A binder for this site on a BON domain-containing protein from Paraburkholderia has to satisfy several kinds of chemistry at once. The target's strands display aliphatic side chains near an aspartate and a lysine, while a neighboring helix is largely polar. Covering this surface means burying the greasy parts while finding partners for the charges and backbone groups that lose contact with water.

Target sequence: MKNRYIPLLFALLAAQTLLSTTPTFAQPQAPQGASLPSLRDLKHPSPEDKQLIKAVRRKLSRTAGLNPSSVSVLAHNGIIVLTGTVPTQDEIGLATSAASQVPGVTSVIDKLTIRAPI

Starting design, an antibody Fv: VH: EVQLVQSGAEVKKPGESLKISCKGSGYEFLFNDMGWVRQMPGKGLEWMGDILPVFDHITYSEKFKVQVTISADKSISTAYLQWSSLKASDTAMYYCARYVWFTGRGGTILEMYWGQGTLVTVSS VL: DIVMTQTPLSLSVTPGQPASISCRSSQSLLFGLGNNDLHWYLQKPGQSPQLLIYKASNRASGVPDRFSGSGSGTDFTLKISRVEAEDVGVYYCSQDYNKVWTFGQGTKVEIK

Co-folded model of the target and the binder:
Amino acid sequence: MKNRYIPLLFALLAAQTLLSTTPTFAQPQAPQGASLPSLRDLKHPSPEDKQLIKAVRRKLSRTAGLNPSSVSVLAHNGIIVLTGTVPTQDEIGLATSAASQVPGVTSVIDKLTIRAPI
Amino acid sequence: EVQLVQSGAEVKKPGESLKISCKGSGYEFLFNDMGWVRQMPGKGLEWMGDILPVFDHITYSEKFKVQVTISADKSISTAYLQWSSLKASDTAMYYCARYVWFTGRGGTILEMYWGQGTLVTVSS
Amino acid sequence: DIVMTQTPLSLSVTPGQPASISCRSSQSLLFGLGNNDLHWYLQKPGQSPQLLIYKASNRASGVPDRFSGSGSGTDFTLKISRVEAEDVGVYYCSQDYNKVWTFGQGTKVEIK
């Protein structure tokens, strides 16, 4: 058994090295200014960030089909990070769309997870 | 510049343990999902699971849930994939991938980066 | 897990001709306001995979406009309007509905 895979895996390694010189498409990029904020940035919101968090929370609470009770909202310079849980994929879509519509929001970063209702 | 650098190729025997790594740089590691993808020789891609490091939130594919452990060391921006007892069928290329969704007024964008791969060979 | 089925599994194309790859999911990937959690990748020989299309129809940055994606619900299509030599490799569809990913089997595209 020991020799059957070794030649194949060396061929894969050699082929990978040889073919690594072929051109690839450009890597995808986030929209302008869409780098994720640092944890430090999110832990120390400015007064403007705090007002934006409140506005986003109000929008989420008014969104039909969304229960935001397990959703946390973080903000930095117009970037919103949504964390916590929702029961369904549809609610992820509702939450990110709703947050993106709030004036002052430039980008929404989805870090929600799915937790089925008990 | 976002970079995902994986640990080097491994040659192991069945029954041995193994931990391979993926080090992320050029971005905030804590709030970025890091996924693991297996590719057996001549076969397709298989998602194994991912981790969100800030909360140690791990999601496994049901196929891999009891076969591997996903973890991260936040202090060195590194994600891990590990086996307690390798099998010959674990011979494969293993990729890490970072992905994040951005949603703005103009729509949603997926940002995705892949590591170079770690070749694991398990043979007697 | 949601099963993703690609057809054909292999495709040999004369340069400059169109190519079409189908992907079918075992359940609907449609959610919210017209979103489909269906993505397409190319793995060129000896390389890591790269994203081509996300959410069924959106080209990733730097992807040539000869690539297009369409479909909704359970049936999706990737089209290459004119296949070029650099397009050879294995094409995969994937889904991440409910934050659990699965891939199709792959479609190998070769130049004839």

Every structure and outcome here is predicted, and none rests on a measurement. Binder residues carry the prefix VH or VL, and residues without one belong to the target. Numbering runs sequentially along each chain.

## Variant 1: VH R98S and T103M

Both edits are in CDR-H3. VH R98 only grazes L36, whereas VH T103 rests against T96 and shares a backbone hydrogen bond with V108. When the pair is modeled, the stability of the complex is about unchanged, so the start remains the best design so far.

The binder shifts, and VH M103 pairs its backbone with S35 and lies against P37, H76 and I79. VH S98 finds no lasting partner. The new contacts may offset the lost ones, which include two VL hydrogen bonds.

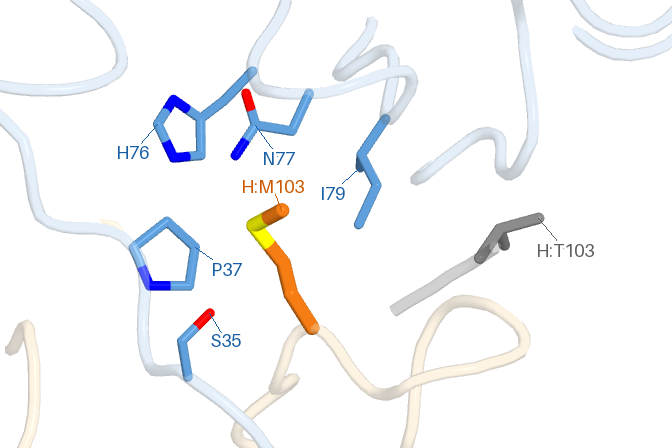
VH T103M near S35, P37, H76 and I79, with the old binder laid onto the new pose, the old side chain gray, the new one orange and target residues blue. Dashes in these pictures mark polar contacts in a single prediction; some don't hold up in repeat predictions, and the text doesn't count them.

## Variant 2: VH F102V

VH F102, in CDR-H3, lies against P31 and I109. With valine there, predicted binding holds steady, and the edit is not kept.

The smaller side chain only brushes S107 and V108, and VH R105 loses its hydrogen bond to Q101. The ring's contacts seem to add little net benefit in this design.

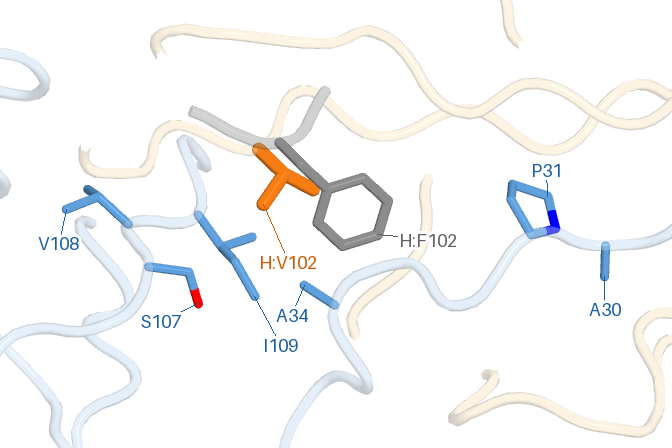
VH F102V with P31, S107, V108 and I109 of the target.

## Variant 3: VH I109V and VL D37H

VH I109, in CDR-H3, skims Q29 and P31, and VL D37, in CDR-L1, hydrogen-bonds to Q89. Against the best design so far, this variant is predicted to be equivalent, and neither edit is retained.

VH V109 stays marginal, while VL H37 keeps only a faint contact with Q89. VL F31 also leaves Q89, and VL G32 loses its bond to D90, suggesting that these CDR-L1 contacts are dispensable.

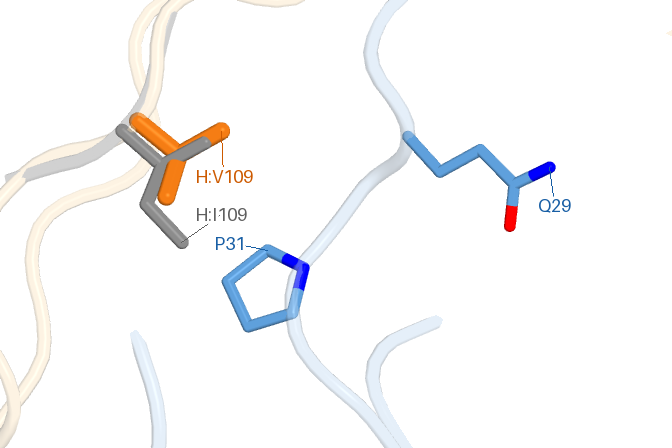
VH I109V beside Q29 and P31 of the target.

## Variant 4: VH F31I and D33R

In CDR-H1, VH F31 nestles among L39, L42, L74 and V81, and its backbone hydrogen-bonds to K111. VH D33 forms a salt bridge with the same lysine. By prediction, this variant may well bind less tightly than the best design so far, and it is dropped.

The binder cannot be placed reliably. Arginine would be expected to repel K111, and isoleucine to fill less of the hydrophobic patch, but the two effects cannot be separated.

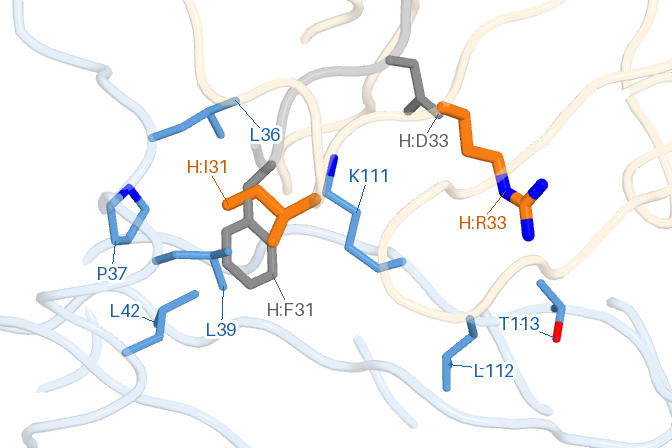
VH F31I and D33R with L39, L42 and K111 of the target.

## Variant 5: VL K99L

VL K99, in CDR-L3, touches I92, forms a salt bridge with D110 and hydrogen-bonds to the backbone of L112. When leucine is modeled here, the complex is greatly destabilized, so lysine stays.

No dependable arrangement of the complex emerges. Leucine can mimic lysine's hydrocarbon stem but not its charged tip, so losing both polar interactions is the likely cause.

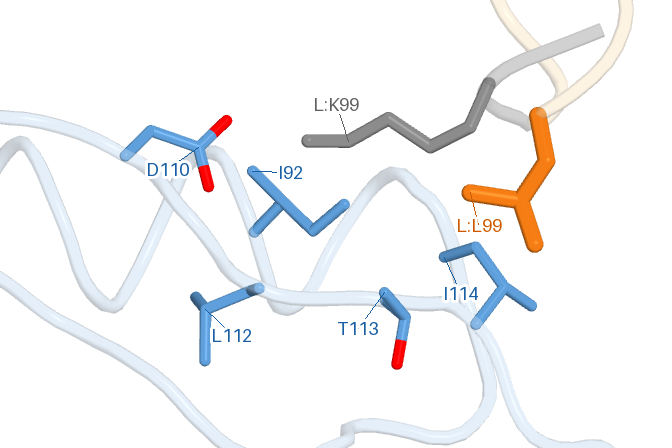
VL K99L laid onto the earlier design's pose, near I92, D110 and L112.

## Variant 6: VH R105Y

VH R105, in CDR-H3, lies along Q101 and hydrogen-bonds to its backbone. With tyrosine, predicted binding weakens, and the edit is set aside.

The pose is too uncertain to read contacts from. A rigid ring may fit poorly at the end of the target's helix, where a flexible arginine can adjust.

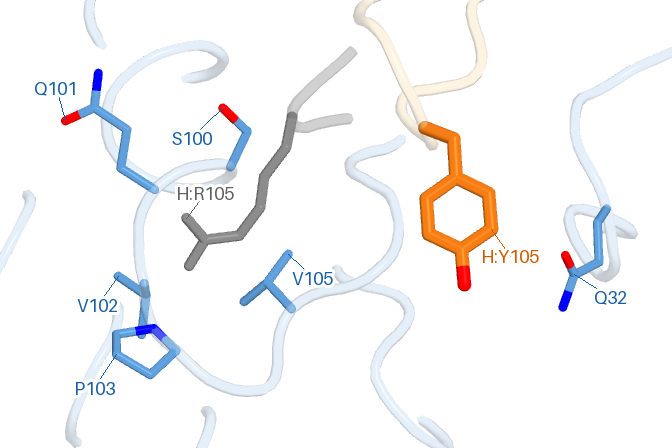
VH R105Y laid onto the earlier design's pose, near S100, Q101 and V102.

## Variant 7: VH R105Q

The same arginine, with its bond to the Q101 backbone, now becomes glutamine. Compared with the best design so far, computed binding is equivalent, and arginine stays.

VH Q105 makes only glancing contact with S100 and V105. Neither the charge nor the bond to Q101 appears essential, which points to shape as the trouble with tyrosine.

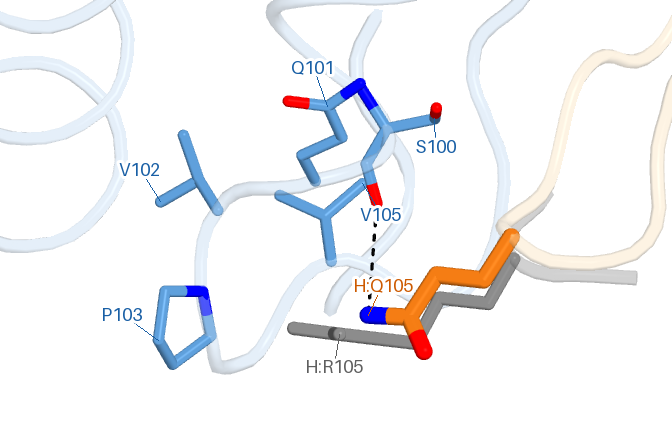
VH R105Q beside S100, Q101 and V105 of the target.

## Variant 8: VH E28M and VL K99W

VH E28, in CDR-H1, rests against S38, while VL K99 engages I92, D110 and L112. This variant is expected to bind far less tightly than the best design so far, and is discarded.

Its position on the target is unresolved. The methionine's share is unknown, but tryptophan, like leucine before it, removes the charge that pairs with D110, which could account for the loss.

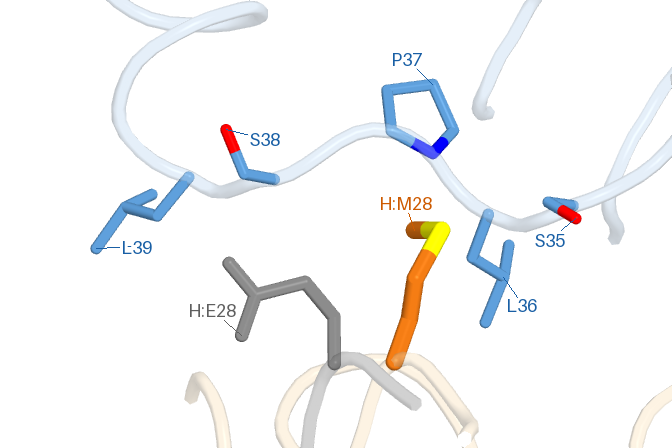
VH E28M laid onto the earlier design's pose, near L36, P37 and S38.

## Variant 9: VL F31D

VL F31, in CDR-L1, sits against Q89 and G93 on the target's helix. When aspartate is modeled in its place, the complex is stabilized, and this becomes the best design so far.

VL D31 hardly reaches Q89, but VL L33 now settles against G93, T96 and S97. Hydrogen bonds from VL G32, VL D37 and VL N98 are lost. Removing the ring probably lets the loop bring its leucine onto the helix, so the benefit may be indirect.

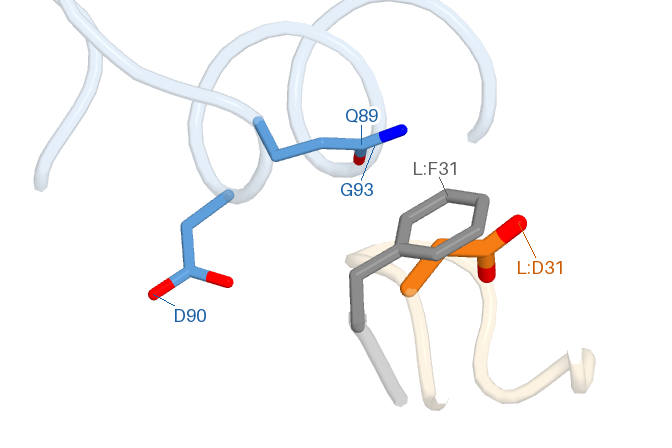
VL F31D with Q89, D90 and G93 of the target.

## Variant 10: VH T103S and R105V

In the design carrying VL F31D, VH T103 still contacts T96 and pairs with the V108 backbone, while VH R105 only skirts S100, V102 and V105. With both edits, predicted binding weakens sharply, and neither is kept.

VH S103 preserves the backbone bond, but both it and VL L33 lose touch with T96. VH V105 remains peripheral. Threonine's methyl group may help cover T96, or a branched valine may strain the loop; either edit could be responsible.

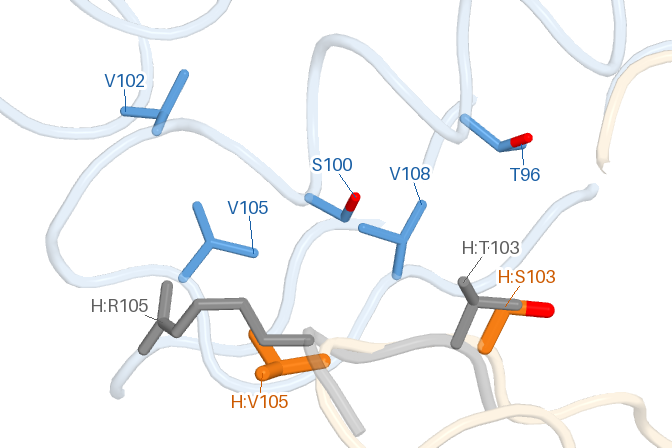
VH T103S and R105V with T96, S100 and V108 of the target.

## Variant 11: VH E28S and G104T

VH E28 now contacts L36 and S38, and VH G104, in CDR-H3, just reaches T106. Set against the best design so far, predicted binding is stronger, so both edits are carried forward with VL F31D.

VH S28 keeps the L36 contact, and VH T104 leans on S107. VH F31 trades L39 for P37, and VH V100 leaves L36. Threonine may add surface against the strand and stiffen the loop, though its effect is not separated from the serine's.

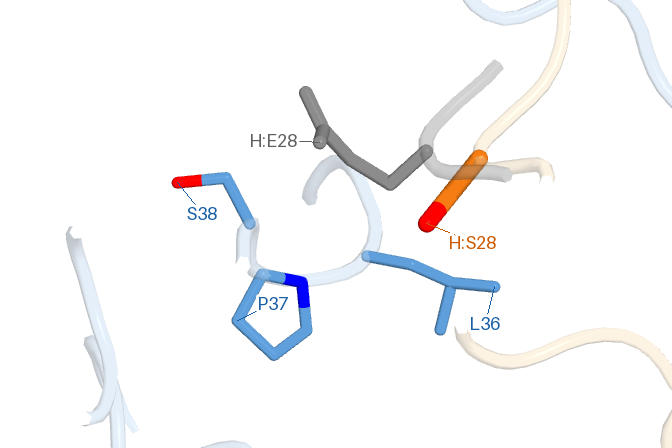
VH E28S beside L36, P37 and S38 of the target.

## Variant 12: VH F102L

At this point VH F102 touches L36 and I109. Taken alone, the leucine edit may well give looser predicted binding than the best design so far, which stays as it is.

VH L102 meets S107 and I109 in a shifted pose. VH F55 gains L74, but VH F31 loses its bond to K111, and VH L30 and VH H57 part from L39 and T113, respectively. The cost may lie in this wider rearrangement.

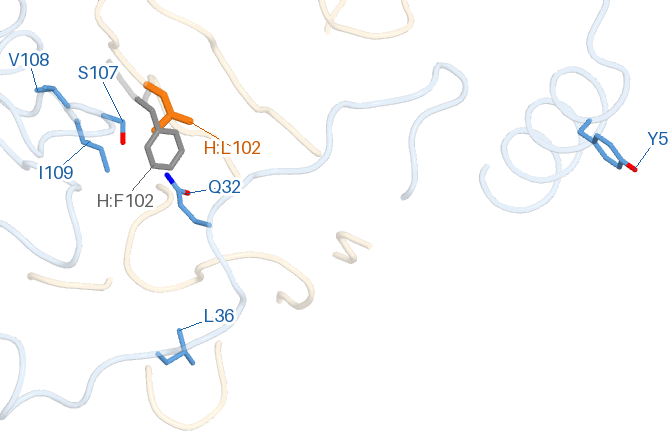
VH F102L with L36, S107 and I109 of the target.

## Variant 13: VH Y99Q

VH Y99, in CDR-H3, has only a slight contact with K111. When glutamine is modeled there, the complex is strongly destabilized, and tyrosine is retained.

Glutamine touches K111 just as lightly, so direct contacts do not explain the result. The pose moves, VH S28 loses L36 and VL L33 loses T96. The ring may support the shape of the binder's own loops.

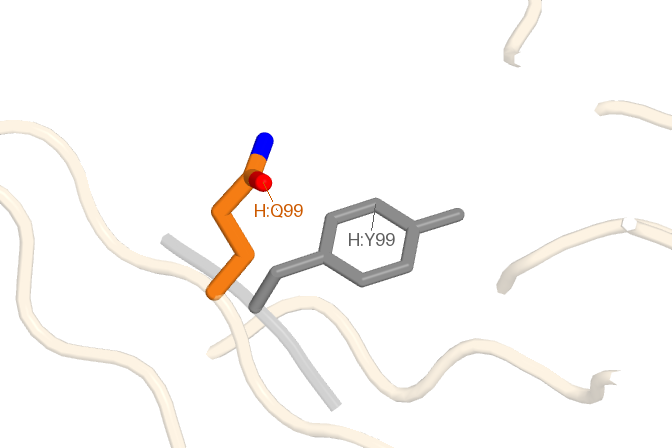
VH Y99Q, with no target residue close enough to be drawn.

## Variant 14: VH F102Y and T104S

VH F102 lies against L36 and I109, and VH T104 against S107. With these two edits, computed binding weakens, and both are dropped.

Neither new side chain holds a steady contact. The binder shifts, again losing the VH F31 bond to K111. An added hydroxyl may be awkward among aliphatic residues, and serine lacks a methyl group to set against the strand, but neither edit is tested separately.

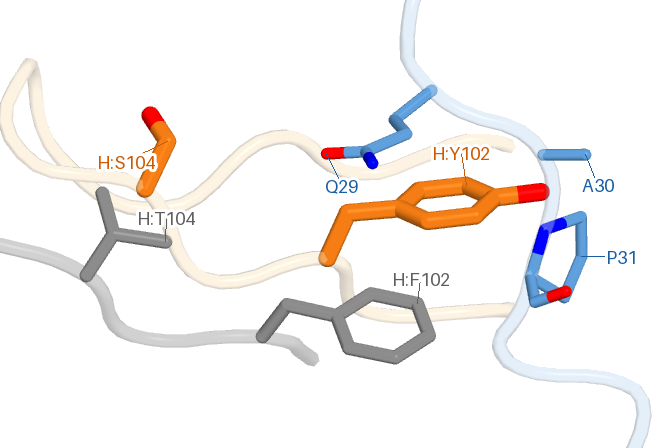
VH F102Y and T104S near Q29, A30 and P31, with the old binder laid onto the new pose.

## Variant 15: VL G32T

In the best design so far, the backbone of VL G32, in CDR-L1, hydrogen-bonds to Q89. Relative to that design, the threonine variant is predicted to be weaker, and glycine stays.

VL T32 contacts D90 and bonds to its backbone, while VL L33 comes away from T96. Glycine's flexibility may be what lets the adjacent leucine seat itself.

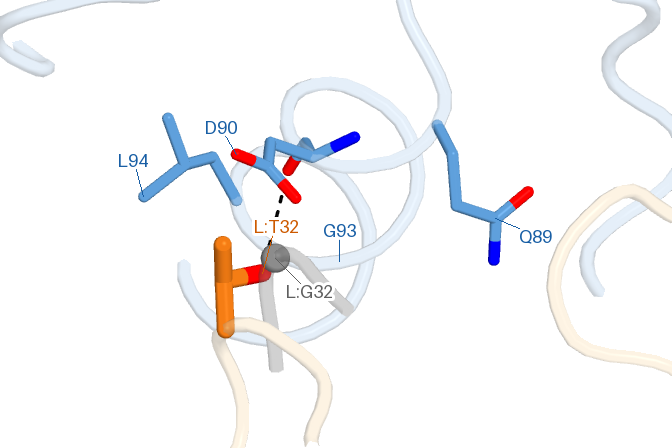
VL G32T with Q89, D90 and G93 of the target.

## Variant 16: VH F55I and F102L

VH F55, in CDR-H2, rests on T83, and VH F102 on L36 and I109. Taken together, these edits are predicted to give tighter binding than the best design so far, and both are kept.

VH I55 holds on to T83, and VH L102 meets S107 and I109. In the shifted pose, VH F31 gains H76, I79 and I109 while giving up L42 and its bond to K111. Since VH F102L alone is unfavorable in the same parent, VH F55I makes the difference in this pairing, perhaps by leaving room to settle onto the strands. Its effect without the leucine is unknown.

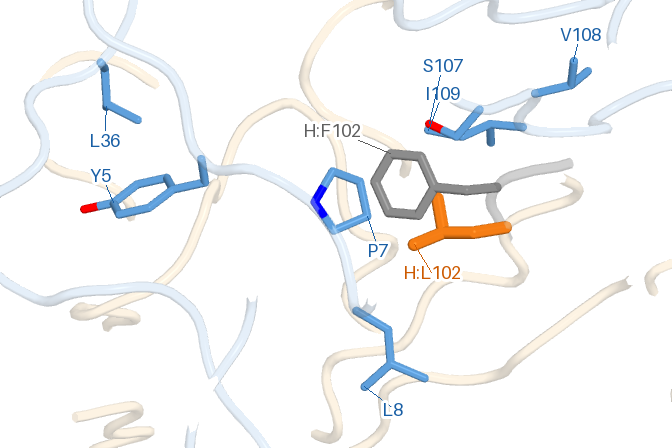
VH F102L near L36, S107, V108 and I109 of the target.

## The overall best design

Variant 16 ranks best, carrying VL F31D and VH E28S, F55I, F102L and G104T. It is predicted to bind far better than the start, with a confidently modeled interface.

Final sequence: VH: EVQLVQSGAEVKKPGESLKISCKGSGYSFLFNDMGWVRQMPGKGLEWMGDILPVIDHITYSEKFKVQVTISADKSISTAYLQWSSLKASDTAMYYCARYVWLTTRGGTILEMYWGQGTLVTVSS VL: DIVMTQTPLSLSVTPGQPASISCRSSQSLLDGLGNNDLHWYLQKPGQSPQLLIYKASNRASGVPDRFSGSGSGTDFTLKISRVEAEDVGVYYCSQDYNKVWTFGQGTKVEIK

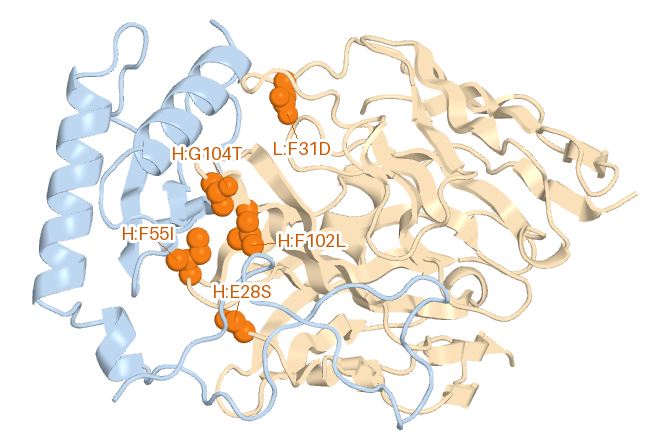
The whole final complex, with the target pale blue, the binder pale orange and side chains that differ from the start as orange spheres.

## What this target wants

The predictions favor complementary charges at the target's adjacent D110 and K111, supplied by VL K99 and VH D33. The evidence is firmest for the lysine, since the aspartate is changed only alongside another edit. Across the strands, they favor an aromatic VH F31 against H76, I79, V81 and I109, with aliphatic VH I55 and VH L102 adopted as a pair.

In CDR-H3, the preferred designs pair the backbone of VH T103 with V108 and set that threonine and VH T104 against T96 and S107. VH Y99 is worth keeping despite its scant contact, and VH position 105 accepts flexible, polar arginine or glutamine. At the helix, the models prefer a small VL D31 and a flexible VL G32, with VL L33 covering G93 and T96.

The predictions argue against hydrophobic replacements for VL K99, tyrosine at VH position 105 and, less certainly, a positive charge facing K111. Edits that pull VL L33 off T96 also deserve caution, as every variant that loses this contact is predicted to bind more weakly.